# A nanobody against a phage terminase small subunit

The target was the terminase small subunit from unclassified Caudoviricetes.

Target sequence, possibly a single domain of the protein: MSIPNLAIRRIRANVTACYLQTQERFEDVINSDQSLKVKRSRLRTLYVQMLTTLSITINVPSLEDLHDMACDLADEIDKELTRVTDELLEEGK

Starting nanobody, numbered sequentially rather than by an antibody scheme: EVQLVESGGGLVQTGDSLRLSCAASGSISIDYQVAWFRQAPGKQRELVARVLKRGVLLYADFAKVRFTISRDTAKQTVYLQMSSLRPEDTAVYYCAVYESGAWYWGQGTQVTVSS

In silico complex, binder last:
């Protein structure tokens, strides 16, 4: 087993943990009774964190599945962020 | 049904520029992610550039400086502008759409860069 293969396994573990934590926190935001402003702030943070994960997984061997999953989660977070933002604009009318 | 047709490939010299186009039947919507991949003979397919549904751009390291992905929603077309081409850029370039955990691929267009 080469040193690069061990490093890839550690990267996969770290990326997986980040993904699962972000997914859990995203579900928490969706199900929370927090104000729309608090939800928007939390969603923005989660989105930035997921974009960081995406940048480190591009073309990494054996991480293609995680990269695709992270891209999909990023879009789900962005969709909800857009919904909350639009609702806040309607409230200001 | 989404059908993807790439065009713009060809034989060019080192240092040249080339613009690839990808026309999608059906609409390219904000619900789809769009990407360019490439595959050289005997090598694994690799991401060149990817556009998330709301326009965030991701580039492979080799592409960050020399390539630009863009989208024209009015024409339902995605582009890859390639500059400063090198022999190692020789590959079949594929347009692709990612939706619901699956990739949908075009037929590919050959780019050959001679020294």
């Amino acid at each position: 087993m080469s040193i690069p293969n061990l490093a890839i396994r550690r990267i996969r573990a770290n990326v997986t943990a980040c993904y699962l934590q972000t997914q859990e926190r995203f579900e928490d935001v969706i199900n929370s009774d927090q104000s729309l402003k608090v939800k928007r702030s939390r969603l923005r943070t989660l989105y930035v964190q997921m974009l960081t994960t995406l940048s480190i997984t591009i073309n990494v061997p054996s991480l293609e599945d995680l990269h695709d999953m992270a891209c999909d989660l990023a879009d789900e977070i962005d969709k909800e962020l857009t919904r909350v933002t639009d609702e806040l604009l309607e409230e200001g009318k | 049904e989404v059908q993807l047709v790439e065009s713009g490939g060809g034989l060019v010299q080192t240092g040249d520029s080339l613009r690839l186009s990808c026309a999608a039947s059906g609409s390219i919507s904000i619900d789809y992610q769009v990407a360019w991949f490439r595959q050289a003979p005997g090598k694994q397919r690799e991401l060149v550039a990817r556009v998330l549904k709301r326009g965030v751009l991701l580039y492979a390291d080799f592409a960050k400086v020399r390539f630009t992905i863009s989208r024209d929603t009015a024409k339902q077309t995605v582009y890859l502008q390639m500059s400063s081409l090198r022999p190692e850029d020789t590959a079949v370039y594929y347009c692709a759409v990612y939706e619901s955990g699956a990739w949908y691929w075009g037929q590919g267009t050959q780019v050959t860069v001679s020294s």

Every complex described here was modeled, and every binding outcome was predicted from those models rather than measured.

## 1. L58Y

The first mutant carried L58Y in the binder's CDR2 and ranked far worse than the starting design, which remained the template, the best design so far and the basis for the next mutant.

Binder L58 had rested against target L54, a hydrophobic pairing of aliphatic side chains. With tyrosine there, the nanobody could not be placed reliably on the target, so no new contacts could be read. A rigid ring tipped with a hydroxyl may have been too large or too polar for the space that leucine filled.

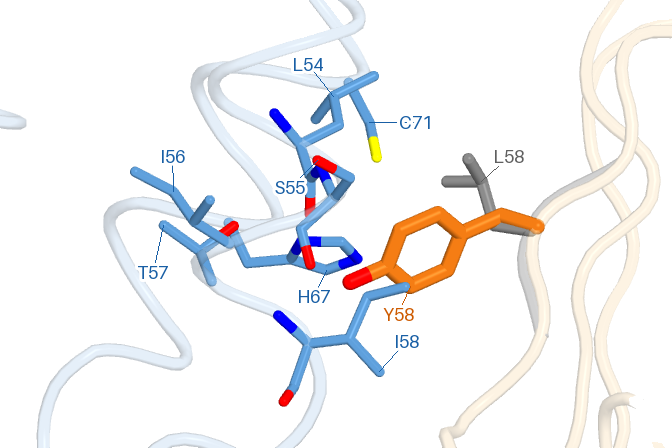
L58Y laid onto the template's pose near target L54, I58, H67 and C71, with the old side chain in gray, the new one in orange and target residues in blue. Only one of the repeated predictions is pictured each time, with dashes for its possible hydrogen bonds; the text counts only contacts that most of the models share.

## 2. Q33N

Shortening a CDR1 side chain through Q33N was expected to hurt greatly, and the replacement was dropped.

Binder Q33 had lain against target D75 and formed hydrogen bonds to that residue and to the backbone of target C71. Asparagine offers the same amide on a chain shorter by one methylene group. The mutant gave no trustworthy complex, but insufficient reach was a plausible cause, since hydrogen bonds depend closely on distance and angle.

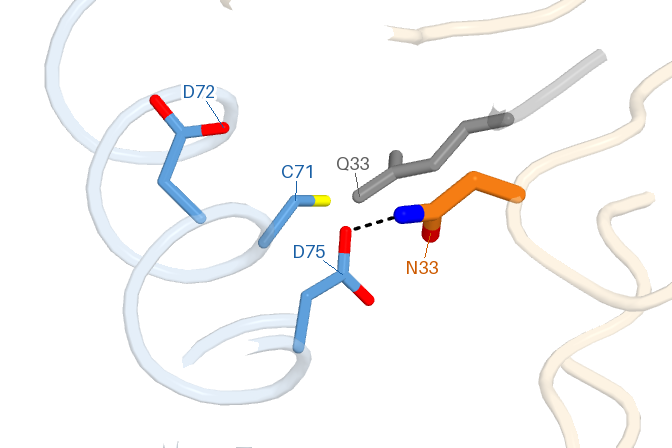
Q33N beside target C71, D72 and D75.

## 3. Y98R

With Y98R in CDR3, the mutant ranked better and became the template.

Binder Y98 had simply leaned on target D68. Arginine kept that contact, extended it to target D72 and formed salt bridges with both. These aspartates lie about a helical turn apart, a spacing that suits a long, positively charged side chain, so charge pairing probably accounted for the gain. Elsewhere, binder R50 acquired a hydrogen bond to target H67, and binder W103 settled against target D68.

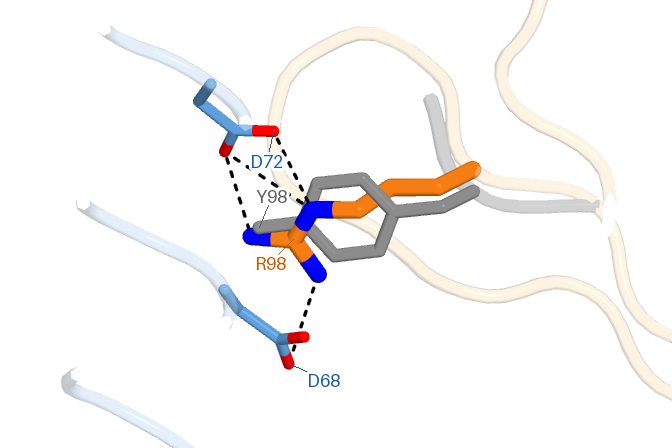
Y98R with target D68 and D72.

## 4. L52F

The CDR2 replacement L52F was far inferior by the score, leaving the Y98R design as the template.

Binder L52 had sat against target C71, whereas phenylalanine met target L51 instead. Hydrogen bonds disappeared around it: from binder Q33 to target D72, from binder R50 to target H67, and from the backbone of binder K53 to target D75. Although both side chains are hydrophobic, the broad ring apparently fitted this surface less well than the branched leucine.

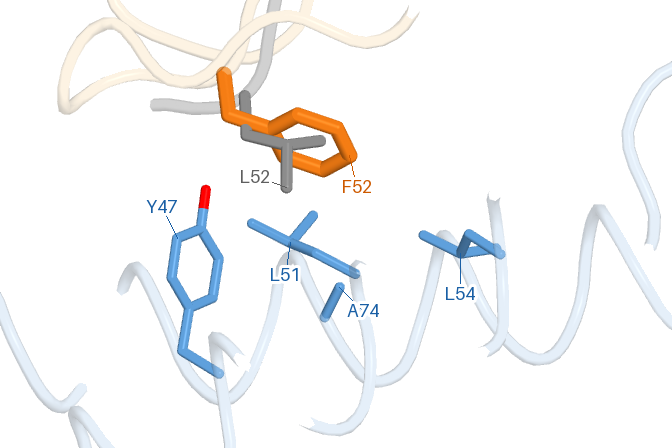
L52F near target Y47, L51, L54 and A74, with the earlier binder laid onto the mutant's pose.

## 5. V56A and E99L

Together, V56A in CDR2 and E99L in CDR3 were expected to help. Both were carried forward, joining Y98R in the template.

Binder residue 56 only grazed target Y47 and L51, whether as valine or as alanine, and binder residue 99 made no persistent contact in either form. The contacts therefore did not explain the improvement. Removing a negative charge beside binder R98 might have eased the approach to an acidic helix, but neither replacement was tested alone, and neither could be given the credit.

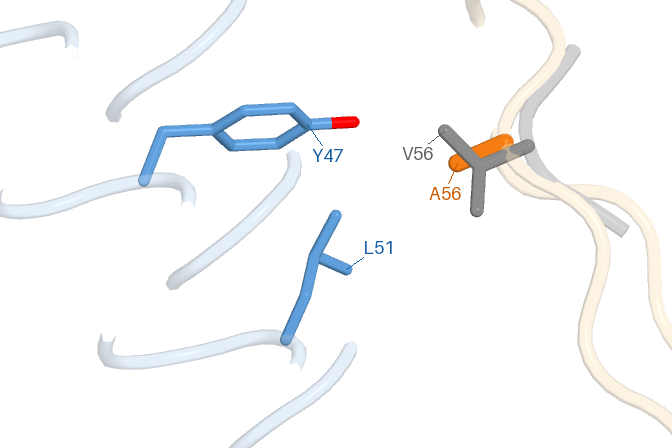
V56A next to target Y47 and L51.

## 6. L52F

Introduced into the updated template, L52F ranked far worse and was discarded.

This time the phenylalanine preserved leucine's contact with target C71 and also reached target L51 and L54, while binder L58 gained a contact with target I58. The wider hydrophobic contact did not account for the poor result. The ring may have been accommodated only with some crowding, since touching more of a surface does not ensure a better fit.

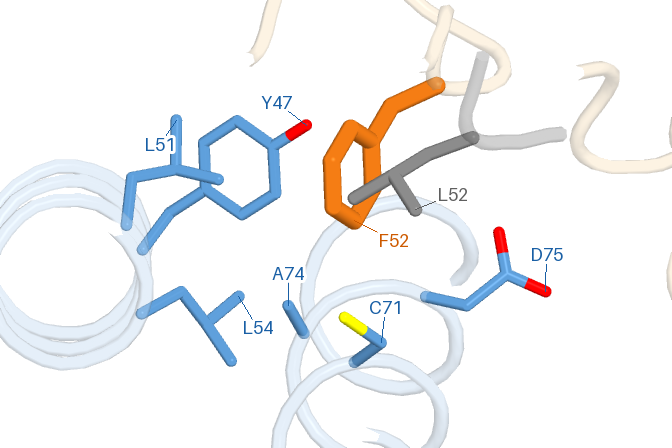
L52F among target L51, L54, C71 and their neighbors.

## 7. Q33N

Q33N, now made in the template carrying V56A, Y98R and E99L, was greatly inferior by the score and was not kept.

In this template, binder Q33 hydrogen-bonded to target D72 and D75. Asparagine held only D75, and binder K53 lost both its backbone hydrogen bond and its close contact with that aspartate. New interactions did not compensate: binder L47 met target I58, and binder R54 touched target Y47 and formed a salt bridge with target D78. Glutamine's length seemed necessary to span D72 and D75.

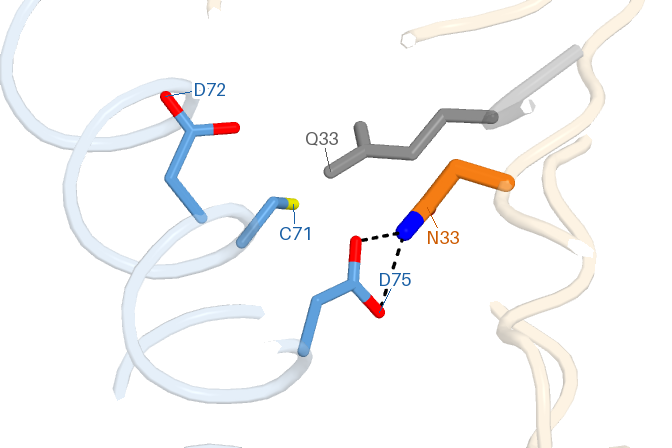
Q33N in CDR1, shown with target C71, D72 and D75.

## 8. R50F

A large drop in rank followed R50F in CDR2, so the template kept its arginine.

Binder R50 had combined a hydrogen bond to target H67, a salt bridge with target D68 and close contact with target C71. Phenylalanine could in principle cover the cysteine, but its side chain has neither a charge nor a hydrogen-bond donor. No dependable binding arrangement emerged, so the loss of polar chemistry remained an inferred cause.

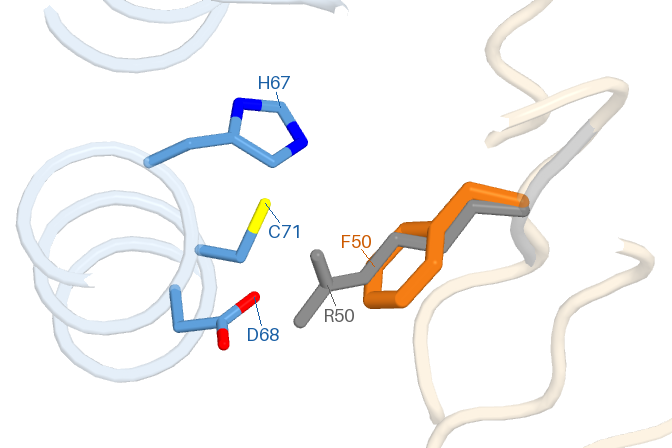
R50F superimposed on the template's pose beside target H67, D68 and C71.

## 9. Q33N and L52F

Combining Q33N in CDR1 with L52F in CDR2 was expected to hurt severely. The template stayed as it was.

Binder N33 bonded to target D75 but gave up D72, while binder F52 spread from target C71 onto L51 and D75. Binder R50 lost its hydrogen bond to target H67, and binder K53 lost its hold on target D75. Binder L47 and A56 gained contacts with target I58 and Y47, respectively. Each replacement had already fared badly alone, and neither rescued the other.

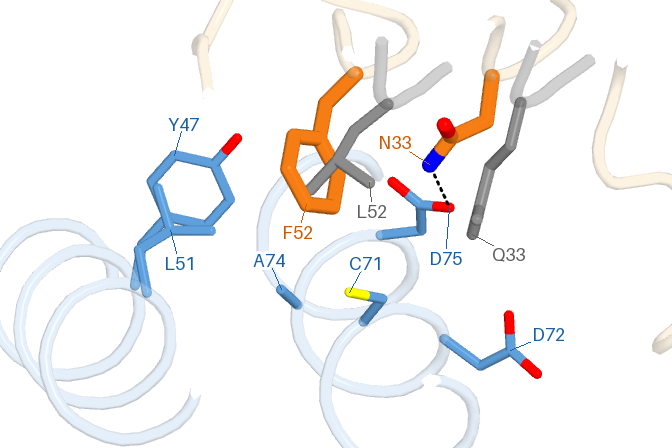
Q33N and L52F with target L51, C71, D72, D75 and nearby residues.

## 10. L52F and K53I

The adjacent CDR2 replacements L52F and K53I ranked worse than the template, and neither was retained.

Binder F52 touched target L51 and D75 as well as C71. Binder I53, like the lysine before it, lay against target D75 and hydrogen-bonded to it through the backbone, an interaction that requires no charged side chain. Binder L58 also met target I58. The setback was smaller than with L52F alone, suggesting that K53I softened it, but K53I was never tested with leucine at position 52.

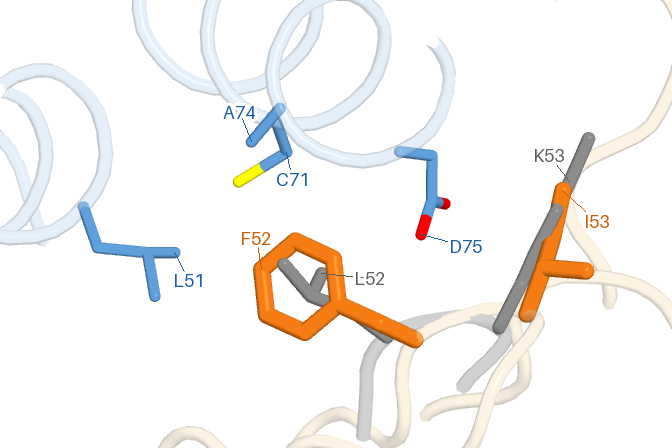
L52F and K53I near target L51, C71, A74 and D75.

## 11. Y59K

Y59K in CDR2 left the ranking about the same, and the template kept its tyrosine.

Either side chain at binder position 59 merely brushed target I58. Binder R98 made closer contact with target D72 in the mutant, without evident benefit. A position at the margin of the interface could presumably exchange an aromatic ring for a flexible, charged chain because little depended on it.

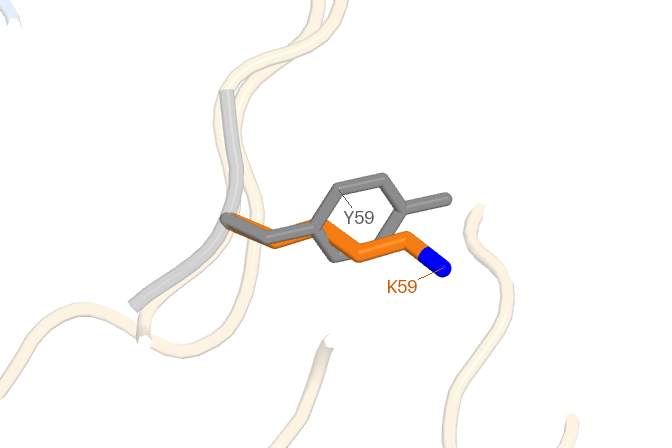
Y59K on the binder, with no target residue near enough to be drawn.

## 12. Q33N and S100N

By the score, the mutant pairing Q33N with S100N in CDR3 was far inferior, and it was set aside.

Binder residue 100 had no lasting contact with the target before or after. Binder N33 again held target D75 without D72, and binder R50 lost its hydrogen bond to target H67, although binder R54 gained a salt bridge with target D78. Q33N alone had been enough for a decline of this size, so the effect of S100N stayed unknown.

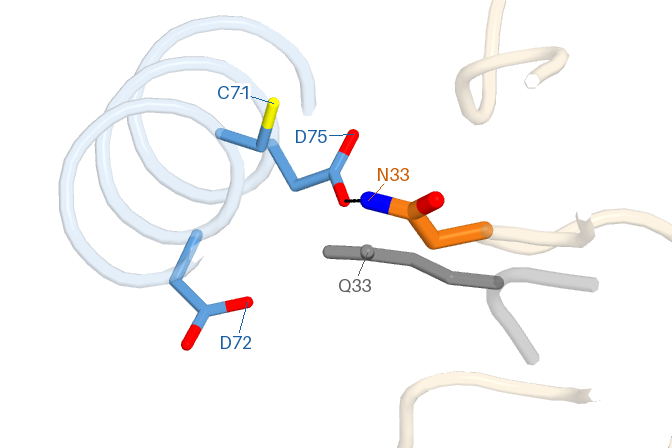
The Q33N replacement of this mutant, with target C71, D72 and D75.

## 13. I28T and Q33N

Two CDR1 replacements, I28T and Q33N, together ranked far worse and did not enter the template.

Binder residue 28 made no consistent target contact as isoleucine or threonine. Binder N33 only skimmed target C71 and D75, without the hydrogen bonds that glutamine had made. CDR3 loosened too: binder R98 lost its salt bridge with target D72, and binder W103 disengaged from target D68. Binder L47 and R54 picked up contacts with target I58 and D75, respectively. The shorter amide was the likely cause, though a contribution from I28T could not be excluded.

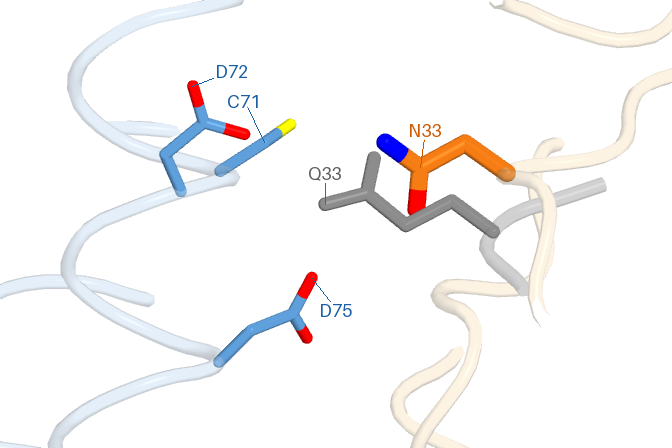
Q33N and the surrounding target residues C71, D72 and D75.

## 14. R50K

The CDR2 replacement R50K was expected neither to help nor to hurt appreciably, and arginine stayed in the template.

Lysine reproduced the hydrogen bond to target H67 and the salt bridge with target D68, while losing the close contact with target C71. Set beside R50F, this suggested that positive charge and hydrogen-bond donation mattered more at binder position 50 than covering the cysteine.

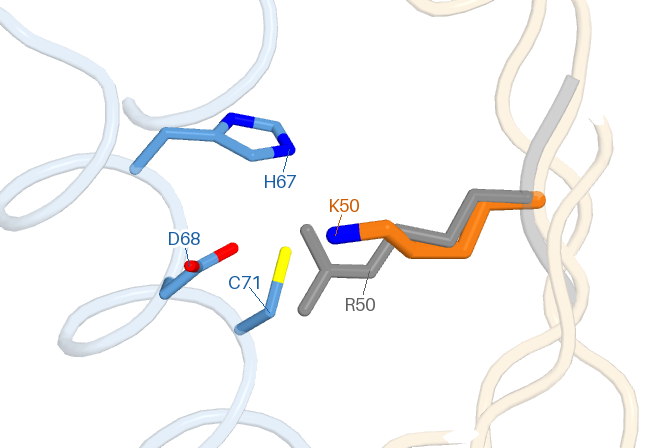
R50K with target H67, D68 and C71.

## 15. W103Y

Exchanging one aromatic residue for another in CDR3, W103Y proved far inferior by the score and was rejected.

Like tryptophan, tyrosine lay against target D68 and hydrogen-bonded to it, so the local contacts did not explain the result. The differences lay elsewhere. Binder Q33 traded its bond to target D72 for contact with C71 and a bond to that residue's backbone. Binder L52 left target C71, binder K53 lost its backbone bond to target D75, and binder L47 met target I58. The larger indole may have held the nanobody in an orientation that suited the other loops.

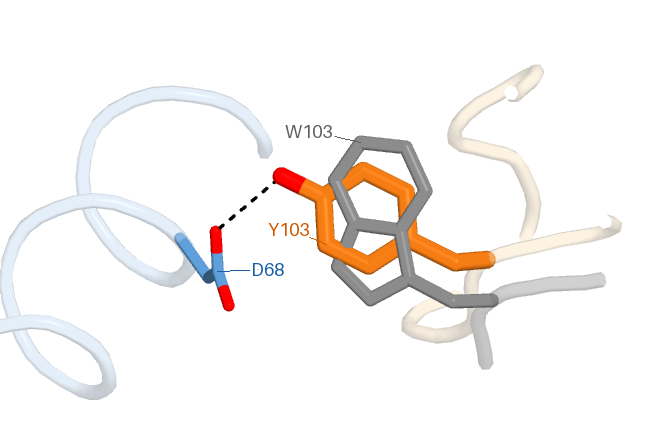
W103Y beside target D68.

## 16. L52Y

With L52Y in CDR2, the mutant ranked far worse, and the template was unchanged.

Binder L52 had rested on target C71, but the tyrosine mutant's position on the target was too uncertain to interpret. As with phenylalanine, aromatic bulk was the probable difficulty, perhaps compounded by a hydroxyl in largely nonpolar surroundings.

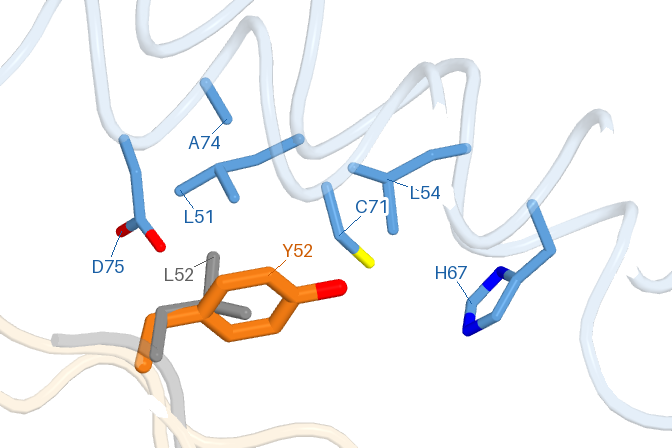
L52Y overlaid on the template's pose among target L51, L54, H67, C71, A74 and D75.

## The final design and what the target favored

The best design overall came from mutant 5 and carried V56A, Y98R and E99L. It ranked far better than the starting nanobody, and its interface was predicted with confidence.

Final sequence: EVQLVESGGGLVQTGDSLRLSCAASGSISIDYQVAWFRQAPGKQRELVARVLKRGALLYADFAKVRFTISRDTAKQTVYLQMSSLRPEDTAVYYCAVRLSGAWYWGQGTQVTVSS

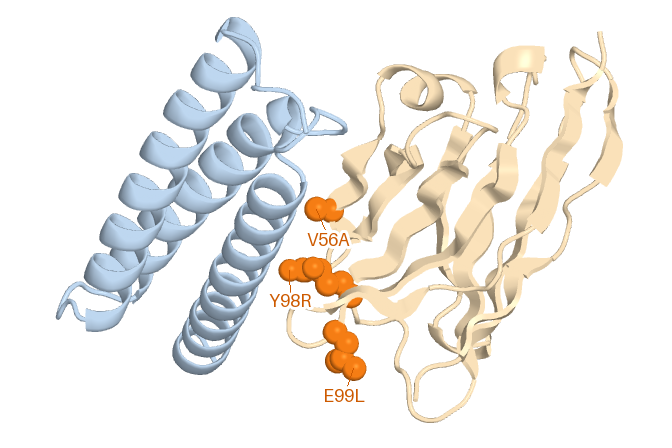
The whole final complex, with the target in pale blue, the binder in pale orange and the side chains changed by V56A, Y98R and E99L as orange spheres.

The predictions favored positive charges and hydrogen-bond donors facing the target's acidic helical stretch of D68, D72 and D75. On the binder, that meant arginine at 98 to pair with D68 and D72, arginine or lysine at 50 to engage target H67 and D68, glutamine at 33 to span D72 and D75, and tryptophan at 103 against D68.

Beside this polar network, leucine was preferred at binder positions 52 and 58, against target C71 and L54, respectively. The backbones of binder L47 and K53 bonded to target N59 and D75, and binder R54 lay against target D78, although binder positions 47 and 54 were never varied. Binder A56 and L99 were favored as a pair, and binder position 59 tolerated lysine.

The predictions argued against phenylalanine at binder position 50, phenylalanine or tyrosine at 52, tyrosine at 58 or 103, and asparagine at 33. Even replacements within a chemical family could sharply weaken predicted binding, which suggested that side-chain length and shape had to match this target along with charge.